Engineer: How does a small helical binder grip a site that mixes nonpolar side chains and exposed backbone with several lysines and arginines? The target is a TlpA family protein disulfide reductase from Crocinitomicaceae.

Its sequence is: MRAINFTLLNQEGEMVALSDYKGKVVLLDFWASWCGPCRKENPNLVEAYNKYHKSKFKNGKGFEVLSVSLDKNEKAWIKAIEKDQLEWDGHVWDKKGQIARKYGVRSIPHGFLIDGEGNIVAQGNDIRGIGLHIEIEKMLE

The starting minibinder, 79 residues long, is: DAKLEYALYQIREFLEIQIDDQEKAEEFYQIMKKELPGATKEEMKELARELAKELGPEYEEYFEQFFDMLDWLFWVLNQ

Computed backbone of the complex, before any changes:
């Protein structure tokens, strides 16, 4: 199944598109600063990013996280990024929930693991906690 | 019923993260858990406002996040 492309603004007001990540394995993560379970998962995302960021994959080179926030409060969104130490570049704001709706996201946290060719290879509960690492490991070269 | 469980889970987790006093967080959760079935979004927001008054001014910054969460949860509950 192909990931739907989109463009959203990051915290600097710059346009970031999912298609900018072609060639890399991407965890597309839908969250919000008020979402306690999202916040509890964030350390696991940090661990995965640090472990796999420079890895080689069968269908991609490099691992990135693209975090899509459903926050309505910009300051809360940015403060949560800092507090949880989400030290990757891919932070975008889905203020109106439009992209979440296109992806059929009805509860958060919700993630999509996308290969370098833009195919969704895993999503939802399969890619939380240890499940995230298991699914990423399956994709390694 | 799965939607109610989701909403209660989110409320509990929010309160535990945002309120340092775990006993107070649990107290607020139990109050909100009791009132949530059958409540309107506006009723739950008013309840949240009343409970926040007991926490003091240092919790005012979490008010908007609380209301944003309730907006999302009631959207889920009304699906």
């Amino acid at each position: 199944m192909r990931a739907i492309n989109f463009t959203l603004l990051n915290q600097e007001g710059e346009m970031v598109a999912l298609s900018d990540y072609k060639g890399k394995v991407v965890l597309l993560d839908f969250w919000a600063s008020w979402c306690g379970p999202c916040r509890k998962e964030n350390p696991n995302l940090v661990e995965a990013y640090n472990k796999y960021h420079k890895s080689k994959f069968k269908n991609g080179k490099g691992f990135e996280v693209l975090s899509v926030s459903l926050d309505k409060n910009e300051k809360a969104w940015i403060k949560a990024i800092e507090k949880d130490q989400l030290e990757w570049d891919g932070h975008v704001w889905d203020k109106k929930g439009q992209i979440a709706r296109k992806y059929g996201v009805r509860s958060i946290p919700h993630g999509f693991l996308i290969d370098g060719e833009g195919n969704i290879v895993a999503q939802g509960n399969d890619i939380r906690g240890i499940g995230l690492h298991i699914e990423i490991e399956k994709m390694l070269e | 019923d799965a939607k109610l469980e989701y909403a209660l889970y989110q409320i509990r987790e929010f309160l535990e993260i945002q309120i340092d006093d775990q006993e107070k967080a649990e107290e607020f959760y139990q109050i909100m858990k009791k009132e949530l079935p059958g409540a309107t979004k506006e009723e739950m927001k008013e309840l949240a406002r009343e409970l926040a008054k007991e926490l003091g001014p240092e919790y005012e910054e979490y008010f908007e996040q609380f209301f944003d969460m309730l907006d999302w949860l009631f959207w889920v509950l009304n699906q």

Analyst: It has to cover the nonpolar surface while offering partners to the polar groups it shields from water. Binder helix 1 lies along the target's Gly36, Pro37, Arg39 and Lys40, while helix 4 meets its Trp34, Lys72 and Lys79. Every structure here, and every gain, loss or lack of change, is computed rather than measured.

Engineer: What happens with Y6Q in helix 1 and Q65Y in helix 4?

Analyst: Together they are predicted to diminish binding greatly. Binder Tyr6 originally rests against target Ser107 and hydrogen-bonds to the Ile108 backbone, while binder Gln65 hydrogen-bonds to target Ser33 and touches Ala76. The mutant cannot be placed reliably, and neither mutation can be blamed alone. The start remains the running best.

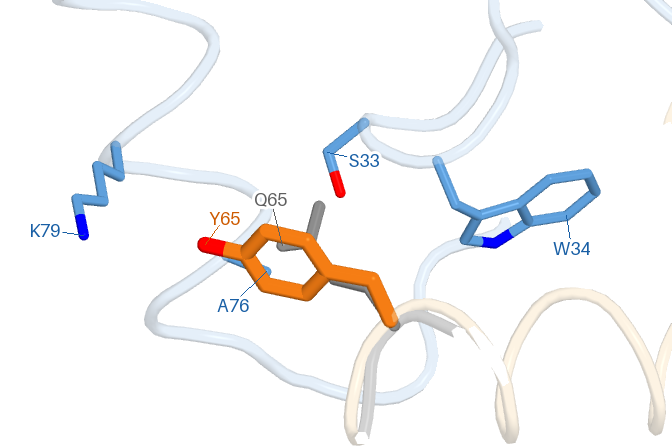
Q65Y near target Ser33, Trp34, Ala76 and Lys79, with the old side chain gray, the new one orange and target residues blue. The close-ups each come from a single predicted structure, whose polar contacts are dashed; the text follows the consensus of the predictions, so the two can differ.

Engineer: What about M69A, in helix 4?

Analyst: This design is predicted to bind far more weakly. Binder Met69 lies against target Trp34, and the alanine version has no dependable bound structure. A methyl group probably covers the indole ring much less well than methionine does.

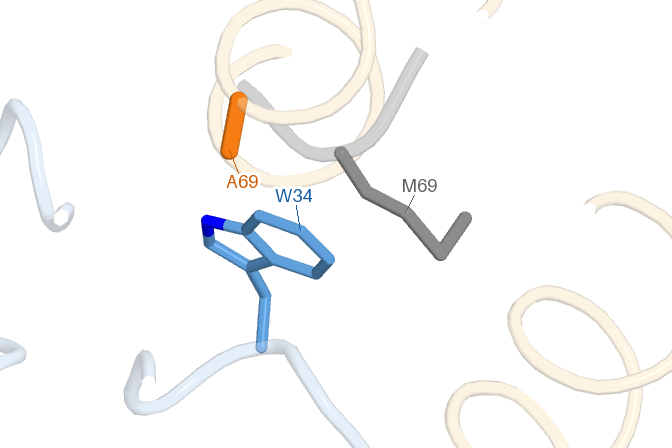
M69A, laid onto the earlier design's pose, beside target Trp34.

Engineer: And Q18F, in helix 1?

Analyst: It is predicted to boost binding, and this design becomes the running best. Binder Gln18 has no lasting contact, whereas phenylalanine grazes the target's Ser33 and Arg39. The ring may add some cover there, though such light contact hardly explains the gain.

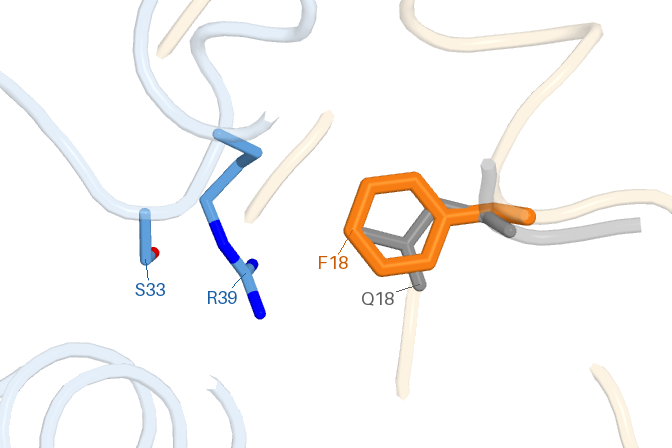
Q18F with target Ser33 and Arg39.

Engineer: What does I17Y do next door?

Analyst: The mutation is predicted to be helpful and is carried forward with Q18F. Binder Ile17 sits against target Gly36 and Arg39. Tyrosine both leans on Arg39 and hydrogen-bonds to it. A ring bearing a hydroxyl plausibly suits arginine, which offers a hydrocarbon stem and a polar tip.

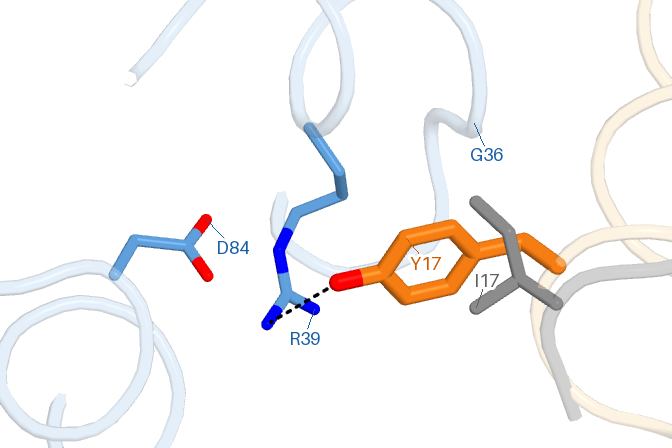
I17Y with target Gly36, Arg39 and Asp84.

Engineer: How does M69A fare on this background?

Analyst: It is predicted to be harmful, so methionine stays. Alanine still touches target Trp34, and binder Phe18 now settles against that ring too. Apparently these contacts do not replace what the longer side chain provides.

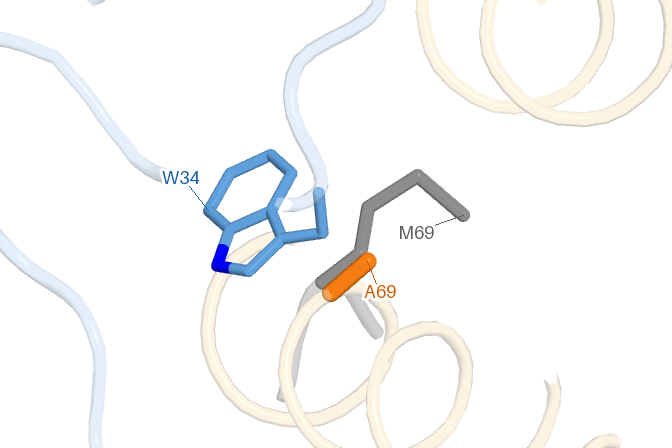
M69A beside target Trp34.

Engineer: What about shortening an acid in helix 4 with E64D?

Analyst: Predicted binding is about the same, and the running best stands. Binder Glu64 hydrogen-bonds to target Asn73, which aspartate only just reaches. That bond seems to be worth little, perhaps because water serves as an equally good partner.

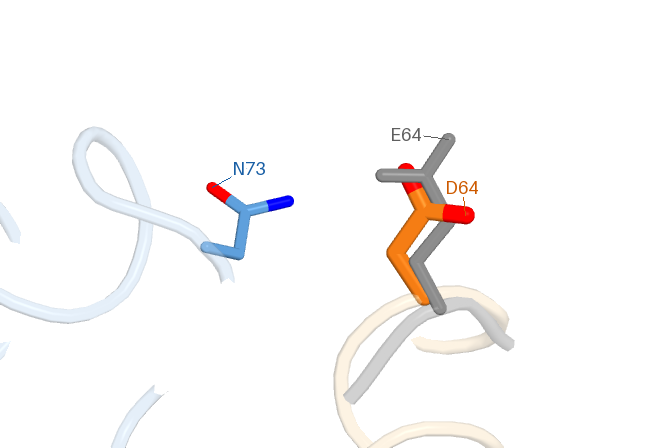
E64D beside target Asn73.

Engineer: And removing an acid from helix 1 with E16A?

Analyst: That is predicted to be harmless, though it is not adopted. Binder Glu16 merely brushes target Lys40, and alanine makes no persistent contact, so there is probably little to lose.

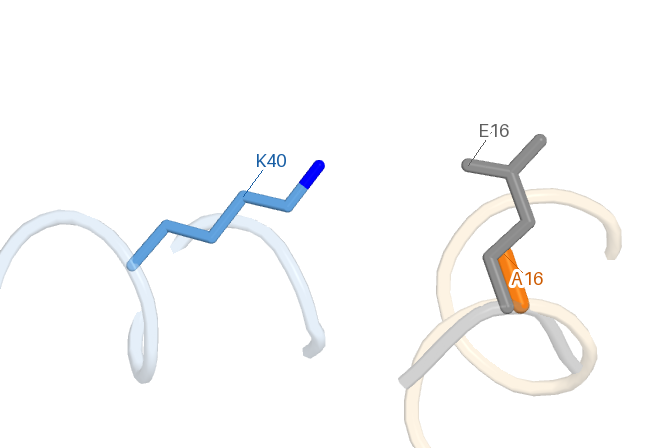
E16A beside target Lys40.

Engineer: What if Y6L is combined with Q79D, at the binder's tail?

Analyst: The pair is predicted to diminish binding and is dropped. Binder Leu6 still meets target Ser107 but lacks tyrosine's hydrogen bond to the Ile108 backbone. Binder Asp79 turns a faint contact with target Arg106 into a salt bridge. Elsewhere, binder Tyr17 gains contact with target Gly36 and Lys40, and binder Phe18 with target Trp34. The lost backbone bond may outweigh all this, but the two mutations' effects cannot be separated.

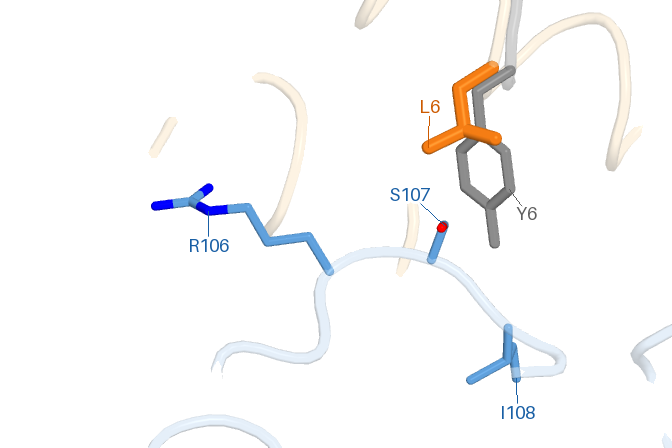
Y6L with target Arg106, Ser107 and Ile108.

Engineer: How do Q65M and F67L fare, both in helix 4?

Analyst: The design is predicted to bind more tightly, so both join the running best. Binder position 65 trades its hydrogen bond to target Ser33 and contact with Ala76 for packing against Ser33 and Trp34. Binder position 67 has no stable contact before or after. Binder Glu64 also loses its bond to target Asn73, and binder Asp68 its contact with target Lys72. Extra nonpolar cover for the tryptophan is a plausible cause, although F67L could contribute indirectly.

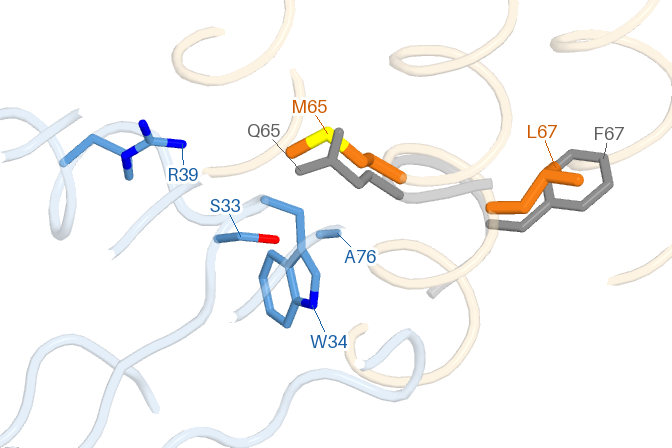
Q65M and F67L with target Ser33, Trp34, Arg39 and Ala76.

Engineer: With binder Met65 in place, what does M69A do?

Analyst: It is again predicted to diminish binding. Both methionine and alanine contact target Trp34, so the amount of cover probably matters, and the neighbouring methionine does not appear to be a substitute.

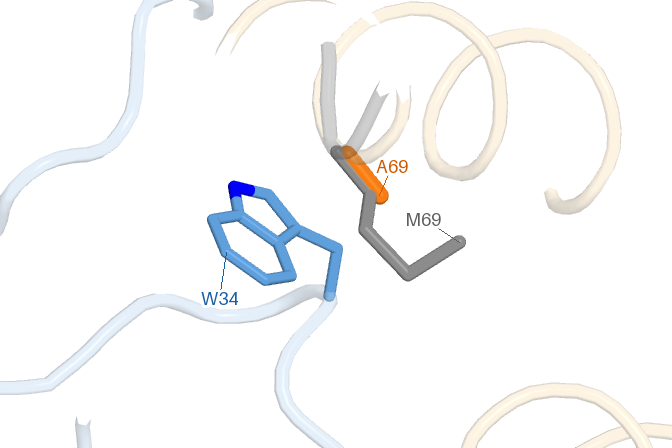
M69A next to target Trp34.

Engineer: What about I31K, in helix 2?

Analyst: The predicted effect is neutral, and the mutation is not kept. Neither isoleucine nor lysine engages the target from there.

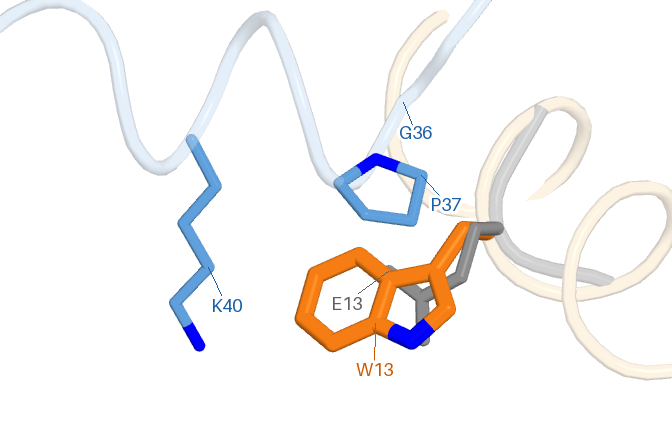
E13W with target Gly36, Pro37 and Lys40.

Engineer: Between that M69A design and I31K comes E13W, in helix 1 of the same running best. How does it fare?

Analyst: It is predicted to be very harmful. Binder Glu13 lies against target Gly36 and Pro37 and forms a salt bridge with Lys40. Tryptophan touches the same residues but cannot pair with the charge, which likely explains the loss, though bulk may also count. I31K, by contrast, alters charge away from the interface.

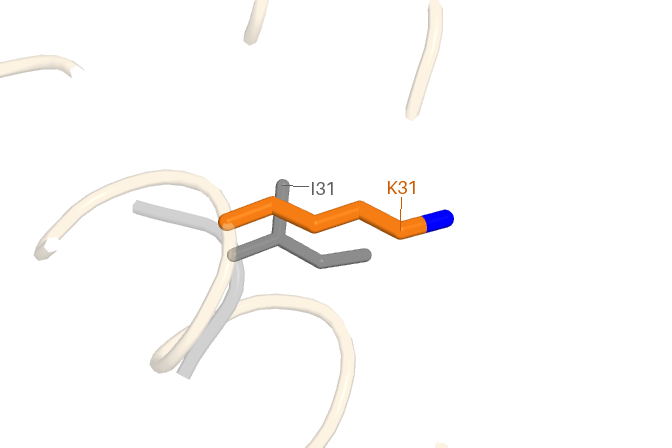
I31K, with no target residue close enough to be drawn.

Engineer: And I31K together with M69A?

Analyst: This design is predicted to bind more weakly. Binder Lys31 stays clear of the target, while Ala69 takes methionine's place against target Trp34. The single mutations point to M69A as the cause.

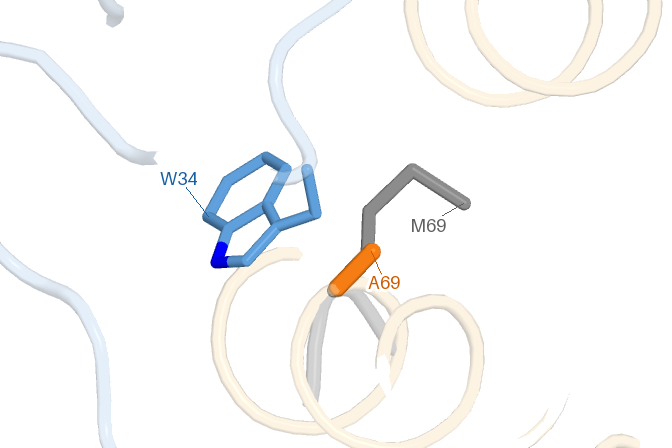
M69A alongside target Trp34.

Engineer: What about I31K with E5R, in helix 1?

Analyst: They are predicted to be harmless, but bring no gain and are not retained. Neither position holds a contact before or after. Added positive charge seems tolerable when it does not meet this basic site.

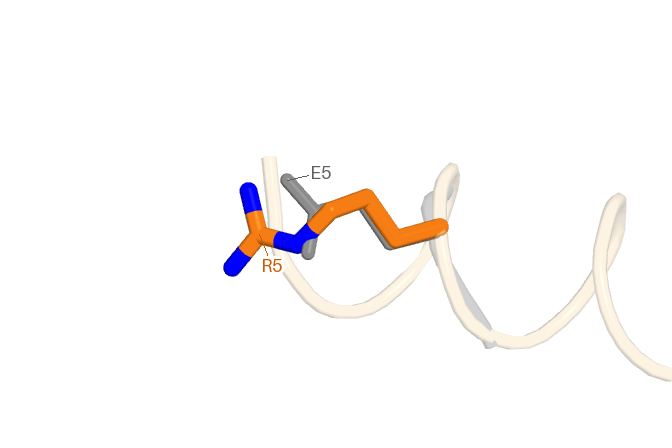
E5R, with no target residue near enough to be drawn.

Engineer: How do Y9L and Y17N affect things in helix 1?

Analyst: They are predicted to diminish binding sharply. Binder Leu9 retains tyrosine's contact with target Pro37. In the running best, binder Tyr17 lies against target Arg39 and Lys40, whereas asparagine only skims Gly36 and Lys40. That lost packing is a likely cost, but leucine may also cover proline less well than a ring does.

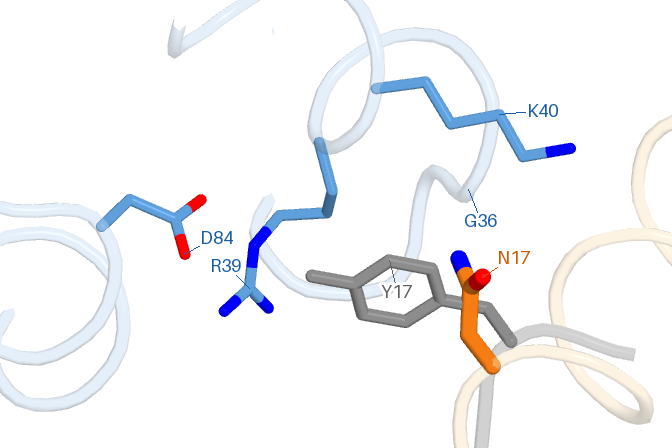
Y17N with target Gly36, Arg39, Lys40 and Asp84.

Engineer: What comes of E13Y plus D71Q, the latter in helix 4?

Analyst: The combination is predicted to be harmful. Binder Tyr13 contacts target Gly36, Pro37 and Lys40 without glutamate's salt bridge. Binder Asp71 pairs with target Lys72, while glutamine there finds no regular partner. Lost charge pairing fits the result, though each mutation's share is unknown.

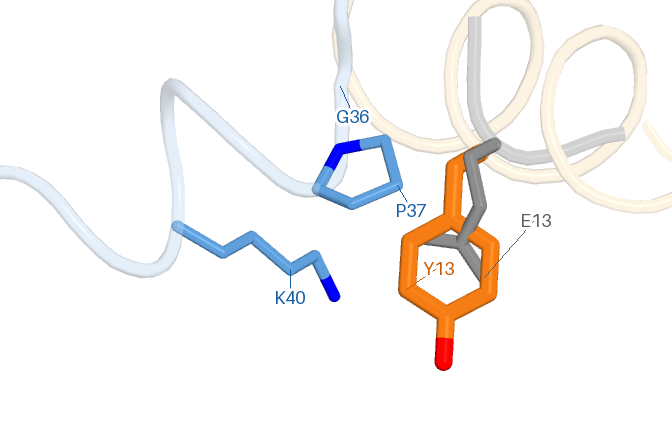
E13Y with target Gly36, Pro37 and Lys40.

Engineer: And E13F with F18L?

Analyst: That design is predicted to bind much more weakly. Its placement is too uncertain to describe new contacts. It gives up the acid that pairs with target Lys40 and the ring that lightly touches target Ser33, Trp34 and Arg39. The result fits the other aromatic replacements of binder Glu13, but F18L may contribute.

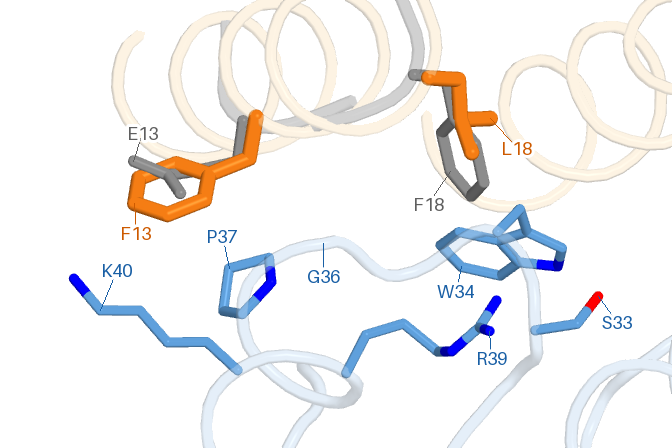
E13F and F18L with target Ser33, Trp34, Gly36, Pro37, Arg39 and Lys40.

Engineer: What about Y17F, along with W75Y in helix 4?

Analyst: These swaps are predicted to diminish binding. Binder Phe17 stays against target Arg39 but loses tyrosine's contact with Lys40. Binder Trp75 grazes target Arg101, Val105 and Arg106, and tyrosine grazes only Arg101. Both side chains shrink, and the reduced reach of either could matter.

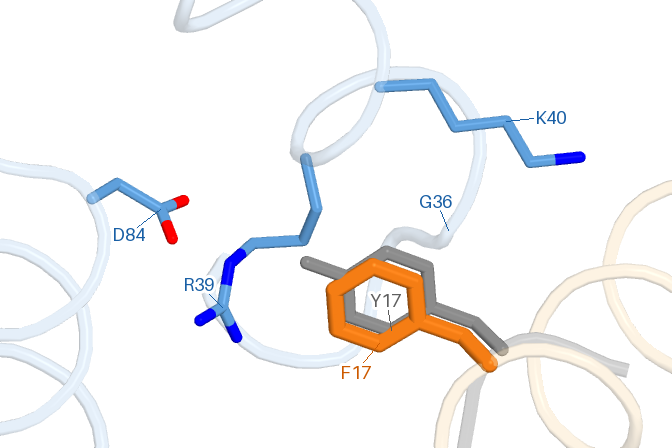
Y17F with target Gly36, Arg39, Lys40 and Asp84.

Engineer: Which design is best overall?

Analyst: The one carrying I17Y, Q18F, Q65M and F67L, which is predicted to bind far more tightly than the start and has a confidently modelled interface.

Its sequence is: DAKLEYALYQIREFLEYFIDDQEKAEEFYQIMKKELPGATKEEMKELARELAKELGPEYEEYFEMFLDMLDWLFWVLNQ

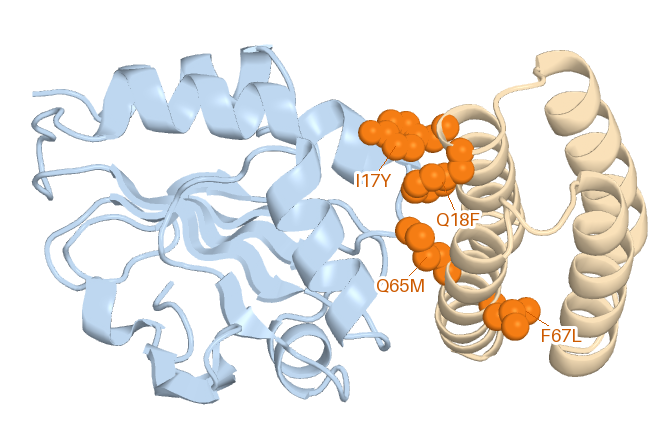
The whole final complex, with the target pale blue, the binder pale orange and side chains that differ from the start as orange spheres.

Engineer: So what does this target want from a binder?

Analyst: The predictions favor generous nonpolar cover for target Trp34, supplied by binder Phe14, Met65, Met69 and Trp72. They favor acids facing lysines, most clearly binder Glu13 at target Lys40, with binder Glu61 and Asp71 meeting target Lys79 and Lys72. Binder Tyr9 and Gln10 cover target Pro37, while binder Tyr6 and Gln10 offer hydrogen bonds to the target's Ile108 backbone. Several of these roles rest on modelled contacts alone, but single mutations support tyrosine at binder position 17, against target Arg39, and phenylalanine at 18.

They disfavor trimming binder Met69 to alanine or replacing Glu13 with an aromatic residue. Less certainly, since the evidence comes from paired mutations, they also disfavor giving up binder Tyr6 or Tyr17.